Target, an HNH endonuclease: MRTKNAKAITKAESAYLGWVKSQPCGVCGQAGPSDAHHIEQGKHFLCIPLCKDCHQGSFNGLHGQARIWSVLKKTELSVLNDTIGAYSR

Starting antibody Fv: VH: QITLKESGPTLVKPTQTLTLTCTVSGFSHPFYLDNWIRQPPGKALEWLGVIDSSGNTKYNAAFMSRLTITKDNSKNQVVLTMNNMDPVDTATYYCARGEMESPLTSKMYWGQGTLVTVSS VL: DIQMTQSPSSLSASVGDRVTITCKASQDVYPFLAWYQQKPGKAPKLLIYDATSRETGVPDRFSGSGYGTDFTFTISSLQPEDIATYFCQQNYKTPLTFGQGTKLEIK

In silico complex, binder last:
């Protein structure tokens, strides 16, 4: 029923996700490893590195008060742009 | 205008459990962080822990073995429970709420505090 | 944990003087630094939040500056009602931590 491509993550996607997890936080710069946060579920290249505080923290997290995101003028898309830029070097 | 008021016993014997209630009234944001903070006489403030609007908690490692923070949303209350009290725990206990009125602000609103004395 | 080191621990000044208190964080707290005034038997009163922003109703003689690890609180012209203990607090990361305080007295 489902194709192999619909079920399996590609080798390129897997490589990107592994690299993202090794990167510093895209918001605060805290050394890795980072959470690989999917901006949209199932889209493995729309993924950015976040430390737990910037991802899930009550004060600074994207899913909390997002204070550090606001102070540093970061959004999910701006961090994605930076992440793609870093990966492409 | 948000207000916070701490209530509970002012005298506790050593080894007993302290329970303090913070009653929050007035307008507030749906996203907030309720903190418990204490101040021993003549000493600096000590942060004890926090509970967010979803019920997630974080505790100061120095106290986490005997500290619990809970919410009663039906009464707009945040409750501190601290086991095995000792005379060194004598302090004024405050609740304080951080509300997100703006993404660029992290203000806290404080209650008046309640002095808790731990002695025989 | 982020340590907040405040100086001086006490200060005596005359009405009209410029008063400066410093606070140093052991790691970057960005602008997430507050200054409080506390009078005996009272809850802390917020004066400055986010390092530089004055809370509503706080006189403009009170100001804050700094970013990152080094922060300064200033009273431009000391008034008699400013007798209190002043302290900084970082609210970047838990556990929230406080400076030990500066006791300010009028000569």

The site examined comprised target residues D53, R67, I68, S70, V71 and L72 in helices, and C28, Q30, S58, F59, N60 and Q65 in loops. Numbering is sequential along each chain. All structures and binding effects were predicted, and none was measured. Each mutant was built on the template, the best design up to that point. The first template was the starting Fv, which could not be placed reliably on the target.

## Mutant 1

Relative to the template, heavy-chain P103N + light-chain Y92G lowered predicted affinity. Removing a proline from CDR-H3 and adding a glycine to CDR-L3 may have loosened both loops, although no dependable pose was available to confirm this.

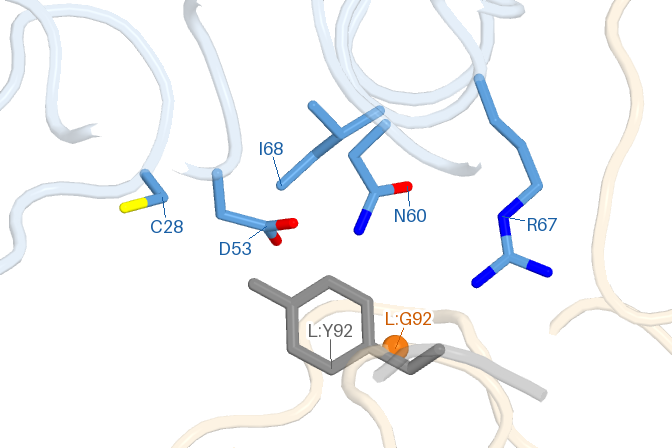
Light-chain Y92G, with the old side chain in gray, the new residue in orange, and target C28, D53, N60, R67 and I68 in blue. Each close-up shows one of several predicted models, with close polar atoms joined by dashes; only those that persist from model to model count as bonds in the text.

## Mutant 2

When light-chain Y30I + N91Y was modeled, it appeared to impair binding. CDR-L1 lost an aromatic ring while CDR-L3 gained one in place of a small amide. Their contacts remained unresolved.

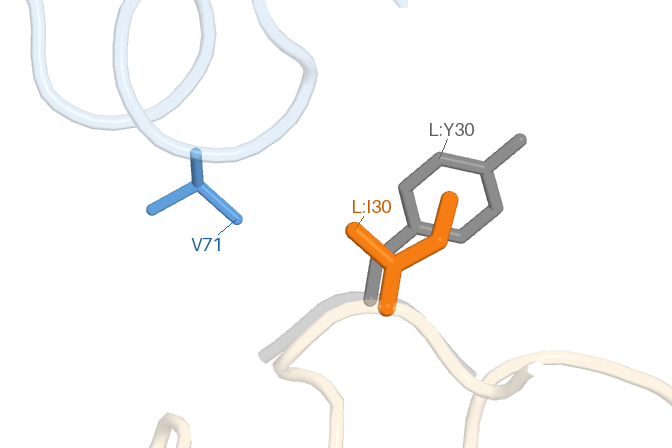
Light-chain Y30I near target V71, with the template overlaid on the mutant's pose.

## Mutant 3

The light-chain F32T + N91D mutant was predicted to lose affinity. It exchanged a hydrophobic ring for a small polar side chain and introduced a negative charge. Either could have been costly, but the binding geometry was too uncertain to tell.

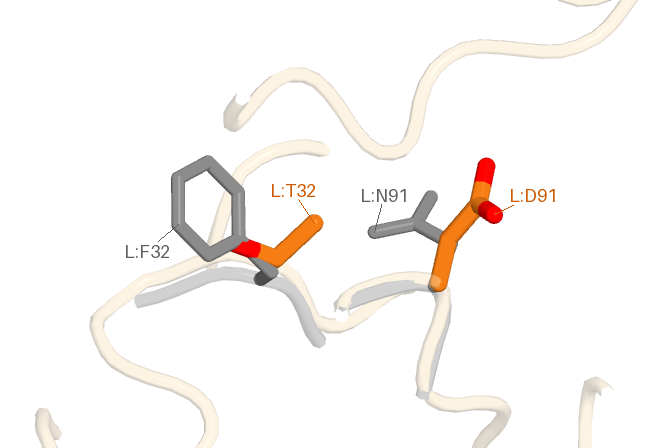
Light-chain F32T + N91D, with the template overlaid on the mutant's pose and no target residue close enough to draw.

## Mutant 4

With heavy-chain D52L + light-chain Y92M, computed binding came out weaker than for the template. Nonpolar side chains replaced a carboxylate in CDR-H2 and a phenol in CDR-L3, without settling the Fv into a defined position.

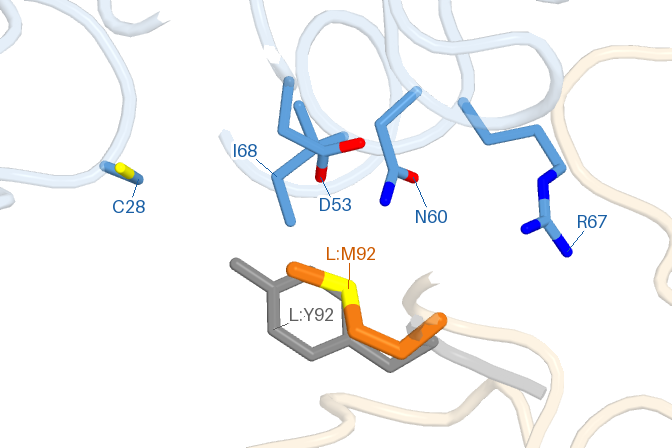
Light-chain Y92M with target C28, D53, N60, R67 and I68.

## Mutant 5

Introducing heavy-chain L104H + light-chain Y92N produced a decline in predicted binding. Both mutations made their loops more polar, possibly removing surface suited to burial. No trustworthy contacts were available to test that reading.

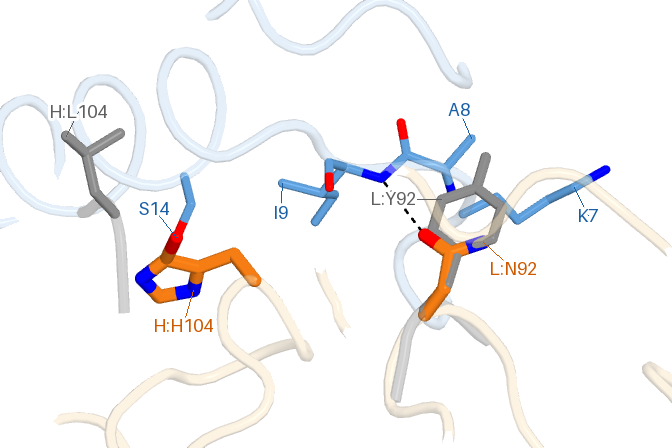
Heavy-chain L104H + light-chain Y92N with target K7, A8, I9 and S14, the template overlaid on the mutant's pose.

## Mutant 6

The modeled effect of light-chain Y30I alone was reduced target engagement. Although the pose stayed uncertain, this single mutation suggested that a branched aliphatic side chain could not replace the tyrosine's ring, hydroxyl or reach.

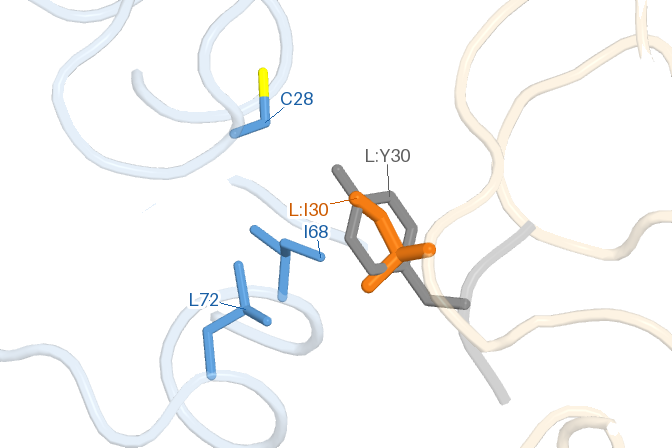
Light-chain Y30I with target C28, I68 and L72.

## Mutant 7

Against the template, light-chain Y92N alone lowered predicted affinity. Asparagine retained hydrogen-bonding capacity but offered much less surface, so the tyrosine's bulk may have mattered. The contacts could not be assigned.

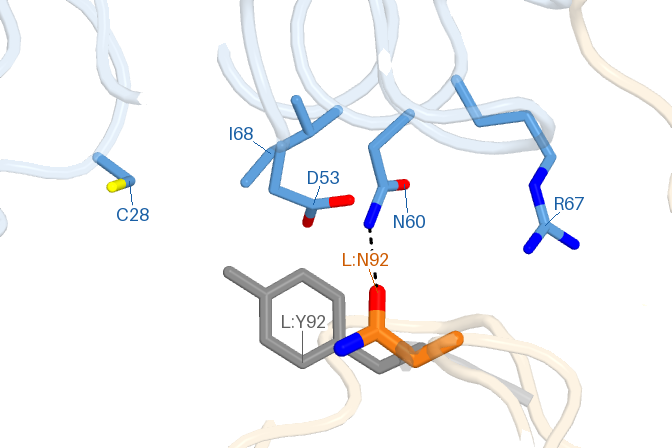
Light-chain Y92N with target C28, D53, N60, R67 and I68.

## Mutant 8

Light-chain Y92H appeared to impair binding in the model, again without a reliable pose. Histidine preserved a flat ring, but a smaller and more polar one. Together with Y92N, this implied a preference for tyrosine's larger hydrophobic face.

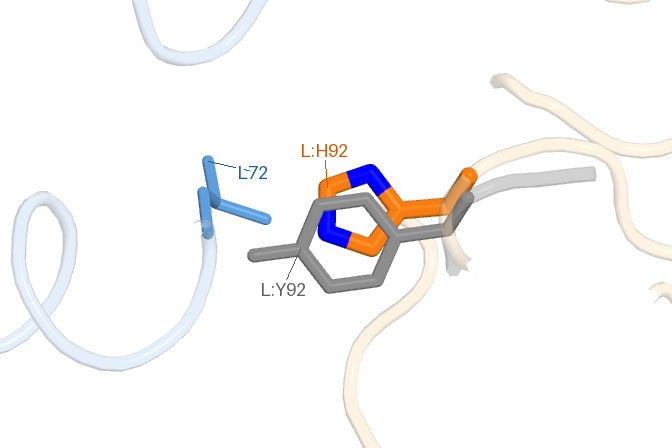
Light-chain Y92H near target L72, with the template overlaid on the mutant's pose.

## Mutant 9

The heavy-chain Y32F + light-chain F32M mutant lost predicted affinity. CDR-H1 gave up a hydroxyl, and CDR-L1 exchanged a rigid ring for a flexible side chain. With the interface undefined, the loss could not be traced to either.

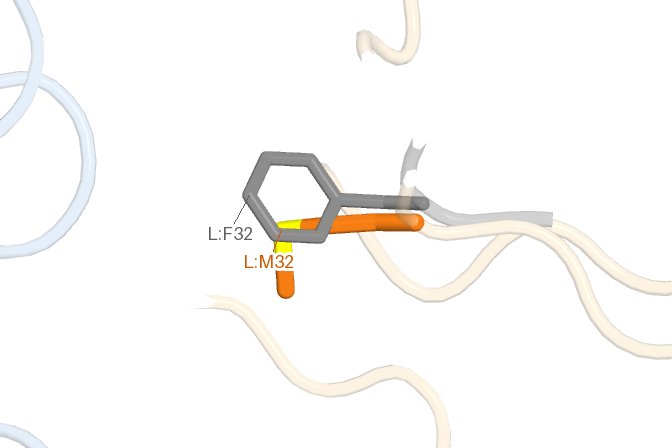
Light-chain F32M, with the template overlaid on the mutant's pose and no target residue within drawing range.

## Mutant 10

With heavy-chain L33K + light-chain P31Y, modeled binding was weaker than for the template. A positive charge replaced a hydrophobic side chain in CDR-H1, and a bulky ring replaced a backbone-restraining proline in CDR-L1. No credible pose emerged to explain the result.

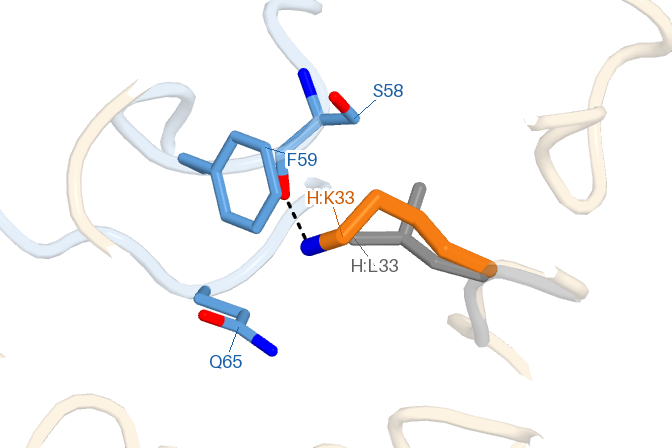
Heavy-chain L33K with target S58, F59 and Q65, the template overlaid on the mutant's pose.

## Mutant 11

Introducing heavy-chain D52T + M100Y brought a decline in computed binding. The pair removed a charge from CDR-H2 and placed a broader, stiffer side chain in CDR-H3. Placement remained doubtful, and the starting Fv was still the template.

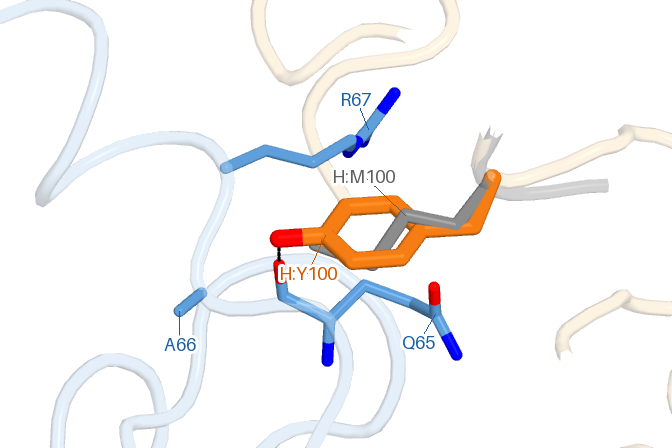
Heavy-chain M100Y with target Q65, A66 and R67.

## Mutant 12

The predicted effect of heavy-chain D52E + S106L was greatly improved target engagement. Unlike the template, this mutant adopted a well-defined pose. Heavy-chain E52 formed a hydrogen bond with target S58, and heavy-chain L106 rested against target F59 and R67.

Glutamate's extra methylene may have brought the carboxylate within reach of the serine. Leucine plausibly supplied nonpolar surface for the phenyl ring and the arginine's aliphatic stem. Neither mutation was tested alone, and both entered the template.

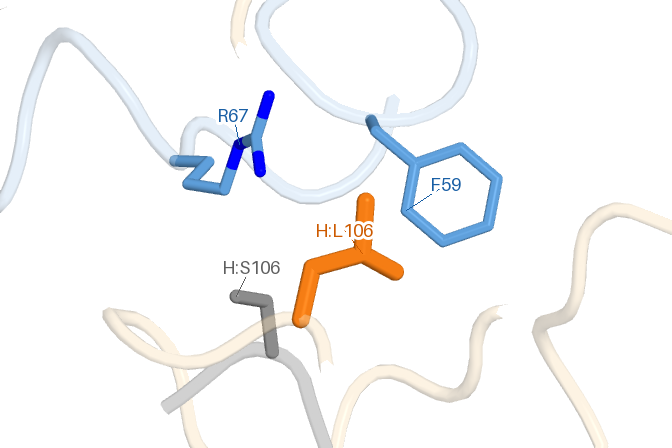
Heavy-chain S106L with target F59 and R67.

## Mutant 13

With the new template as the baseline, heavy-chain L104I raised predicted affinity. Both leucine and isoleucine lay against target S70 and V71. Elsewhere, heavy-chain M100 gained contact with target Q65, while heavy-chain F31 lost contact with target F59.

Because position 104 kept the same partners, its contacts did not explain the gain. Branching nearer the backbone may have improved the fit to the helix or shifted CDR-H3. The mutation was carried forward.

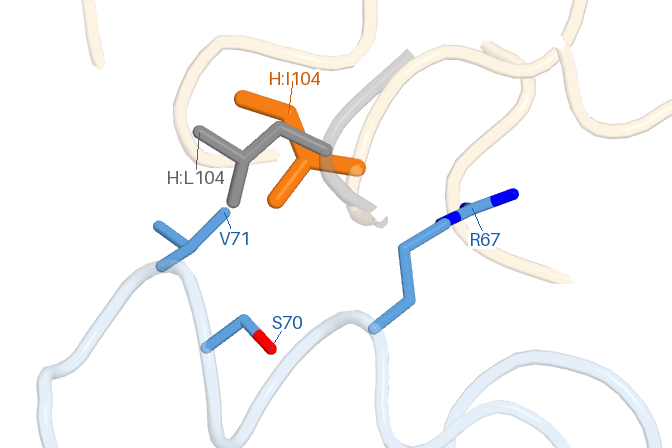
Heavy-chain L104I with target R67, S70 and V71.

## Mutant 14

When heavy-chain H29S + L33M was modeled, it appeared to enhance binding. Heavy-chain H29 had only grazed target Q65, and the serine made no persistent contact. Heavy-chain M33 sat against target F59, as the leucine had. Light-chain Y30 also gained a hydrogen bond to the backbone of target C28.

Flexible methionine may have followed the phenyl ring more closely, or the smaller serine may have let CDR-H1 settle. The contributions were not separated, and both mutations were kept.

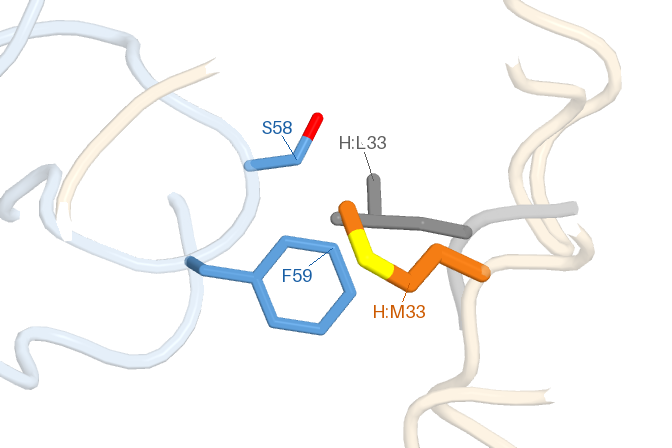
Heavy-chain L33M with target S58 and F59.

## Mutant 15

The heavy-chain E52R + light-chain K93T mutant showed a large loss of predicted affinity. Heavy-chain R52 still formed a hydrogen bond with target S58, but lacked the packing against target F59 that glutamate made in the current template. Light-chain K93 had rested against target D53, which threonine scarcely reached.

The bulkier, oppositely charged arginine may have fitted the target loop poorly, and removing lysine probably sacrificed an attraction to the aspartate. Either could have dominated, and the template was left unchanged.

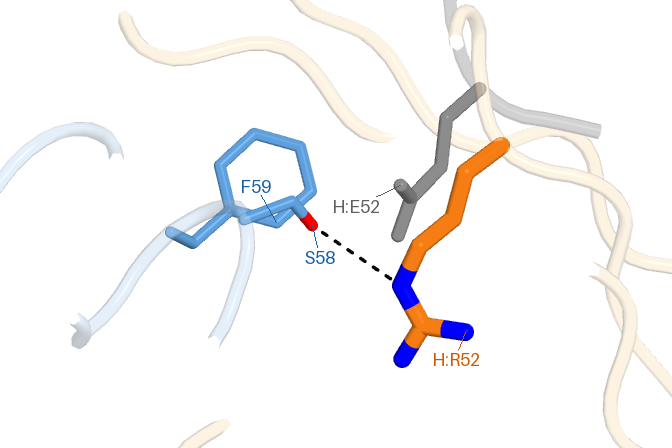
Heavy-chain E52R with target S58 and F59.

## Final design and site preferences

The best design was mutant 14, which carried heavy-chain H29S + L33M + D52E + L104I + S106L and was predicted to bind far better than the starting Fv.

Final Fv: VH: QITLKESGPTLVKPTQTLTLTCTVSGFSSPFYMDNWIRQPPGKALEWLGVIESSGNTKYNAAFMSRLTITKDNSKNQVVLTMNNMDPVDTATYYCARGEMESPITLKMYWGQGTLVTVSS VL: DIQMTQSPSSLSASVGDRVTITCKASQDVYPFLAWYQQKPGKAPKLLIYDATSRETGVPDRFSGSGYGTDFTFTISSLQPEDIATYFCQQNYKTPLTFGQGTKLEIK

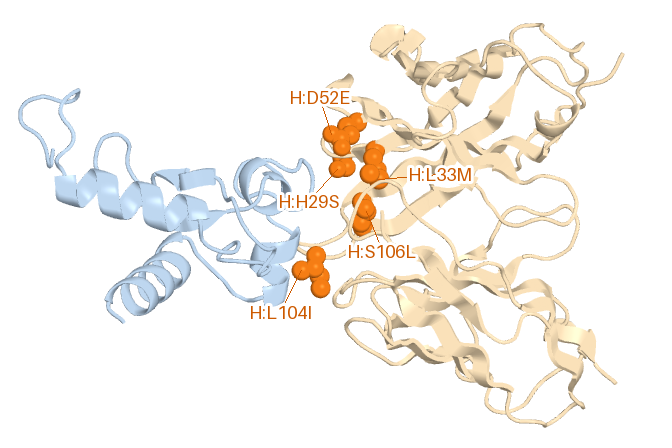
The final complex, with the target in pale blue, the Fv in pale orange, and side chains that differ from the start as orange spheres.

In the confidently modeled final interface, the predictions favored nonpolar side chains around target F59, supplied by heavy-chain M33, M100 and L106. The latter two also met target R67, while heavy-chain F31 and M100 covered target Q65. The favored heavy chain also had glutamate at position 52, hydrogen-bonded to target S58, and isoleucine rather than leucine at 104, against target S70 and V71.

In the light chain, the predictions favored keeping the aromatic residues along the target helix. Light-chain Y30 contacted target I68, L72 and the C28 backbone, and light-chain F32 met target R67, I68 and V71, the last alongside light-chain P31. Light-chain Y92 lay against target N60 and I68. Backbone hydrogen bonds linked light-chain N91 and Y92 to target R67, and Y92 also to target N60. Light-chain K93 placed a positive charge beside target D53.

The clearest changes to avoid were light-chain Y30I, Y92N and Y92H, each of which weakened predicted binding alone. Positive charge at heavy-chain 33 or 52, loss of the light-chain F32 ring and shortening of light-chain K93 were also disfavored, though only in paired mutations.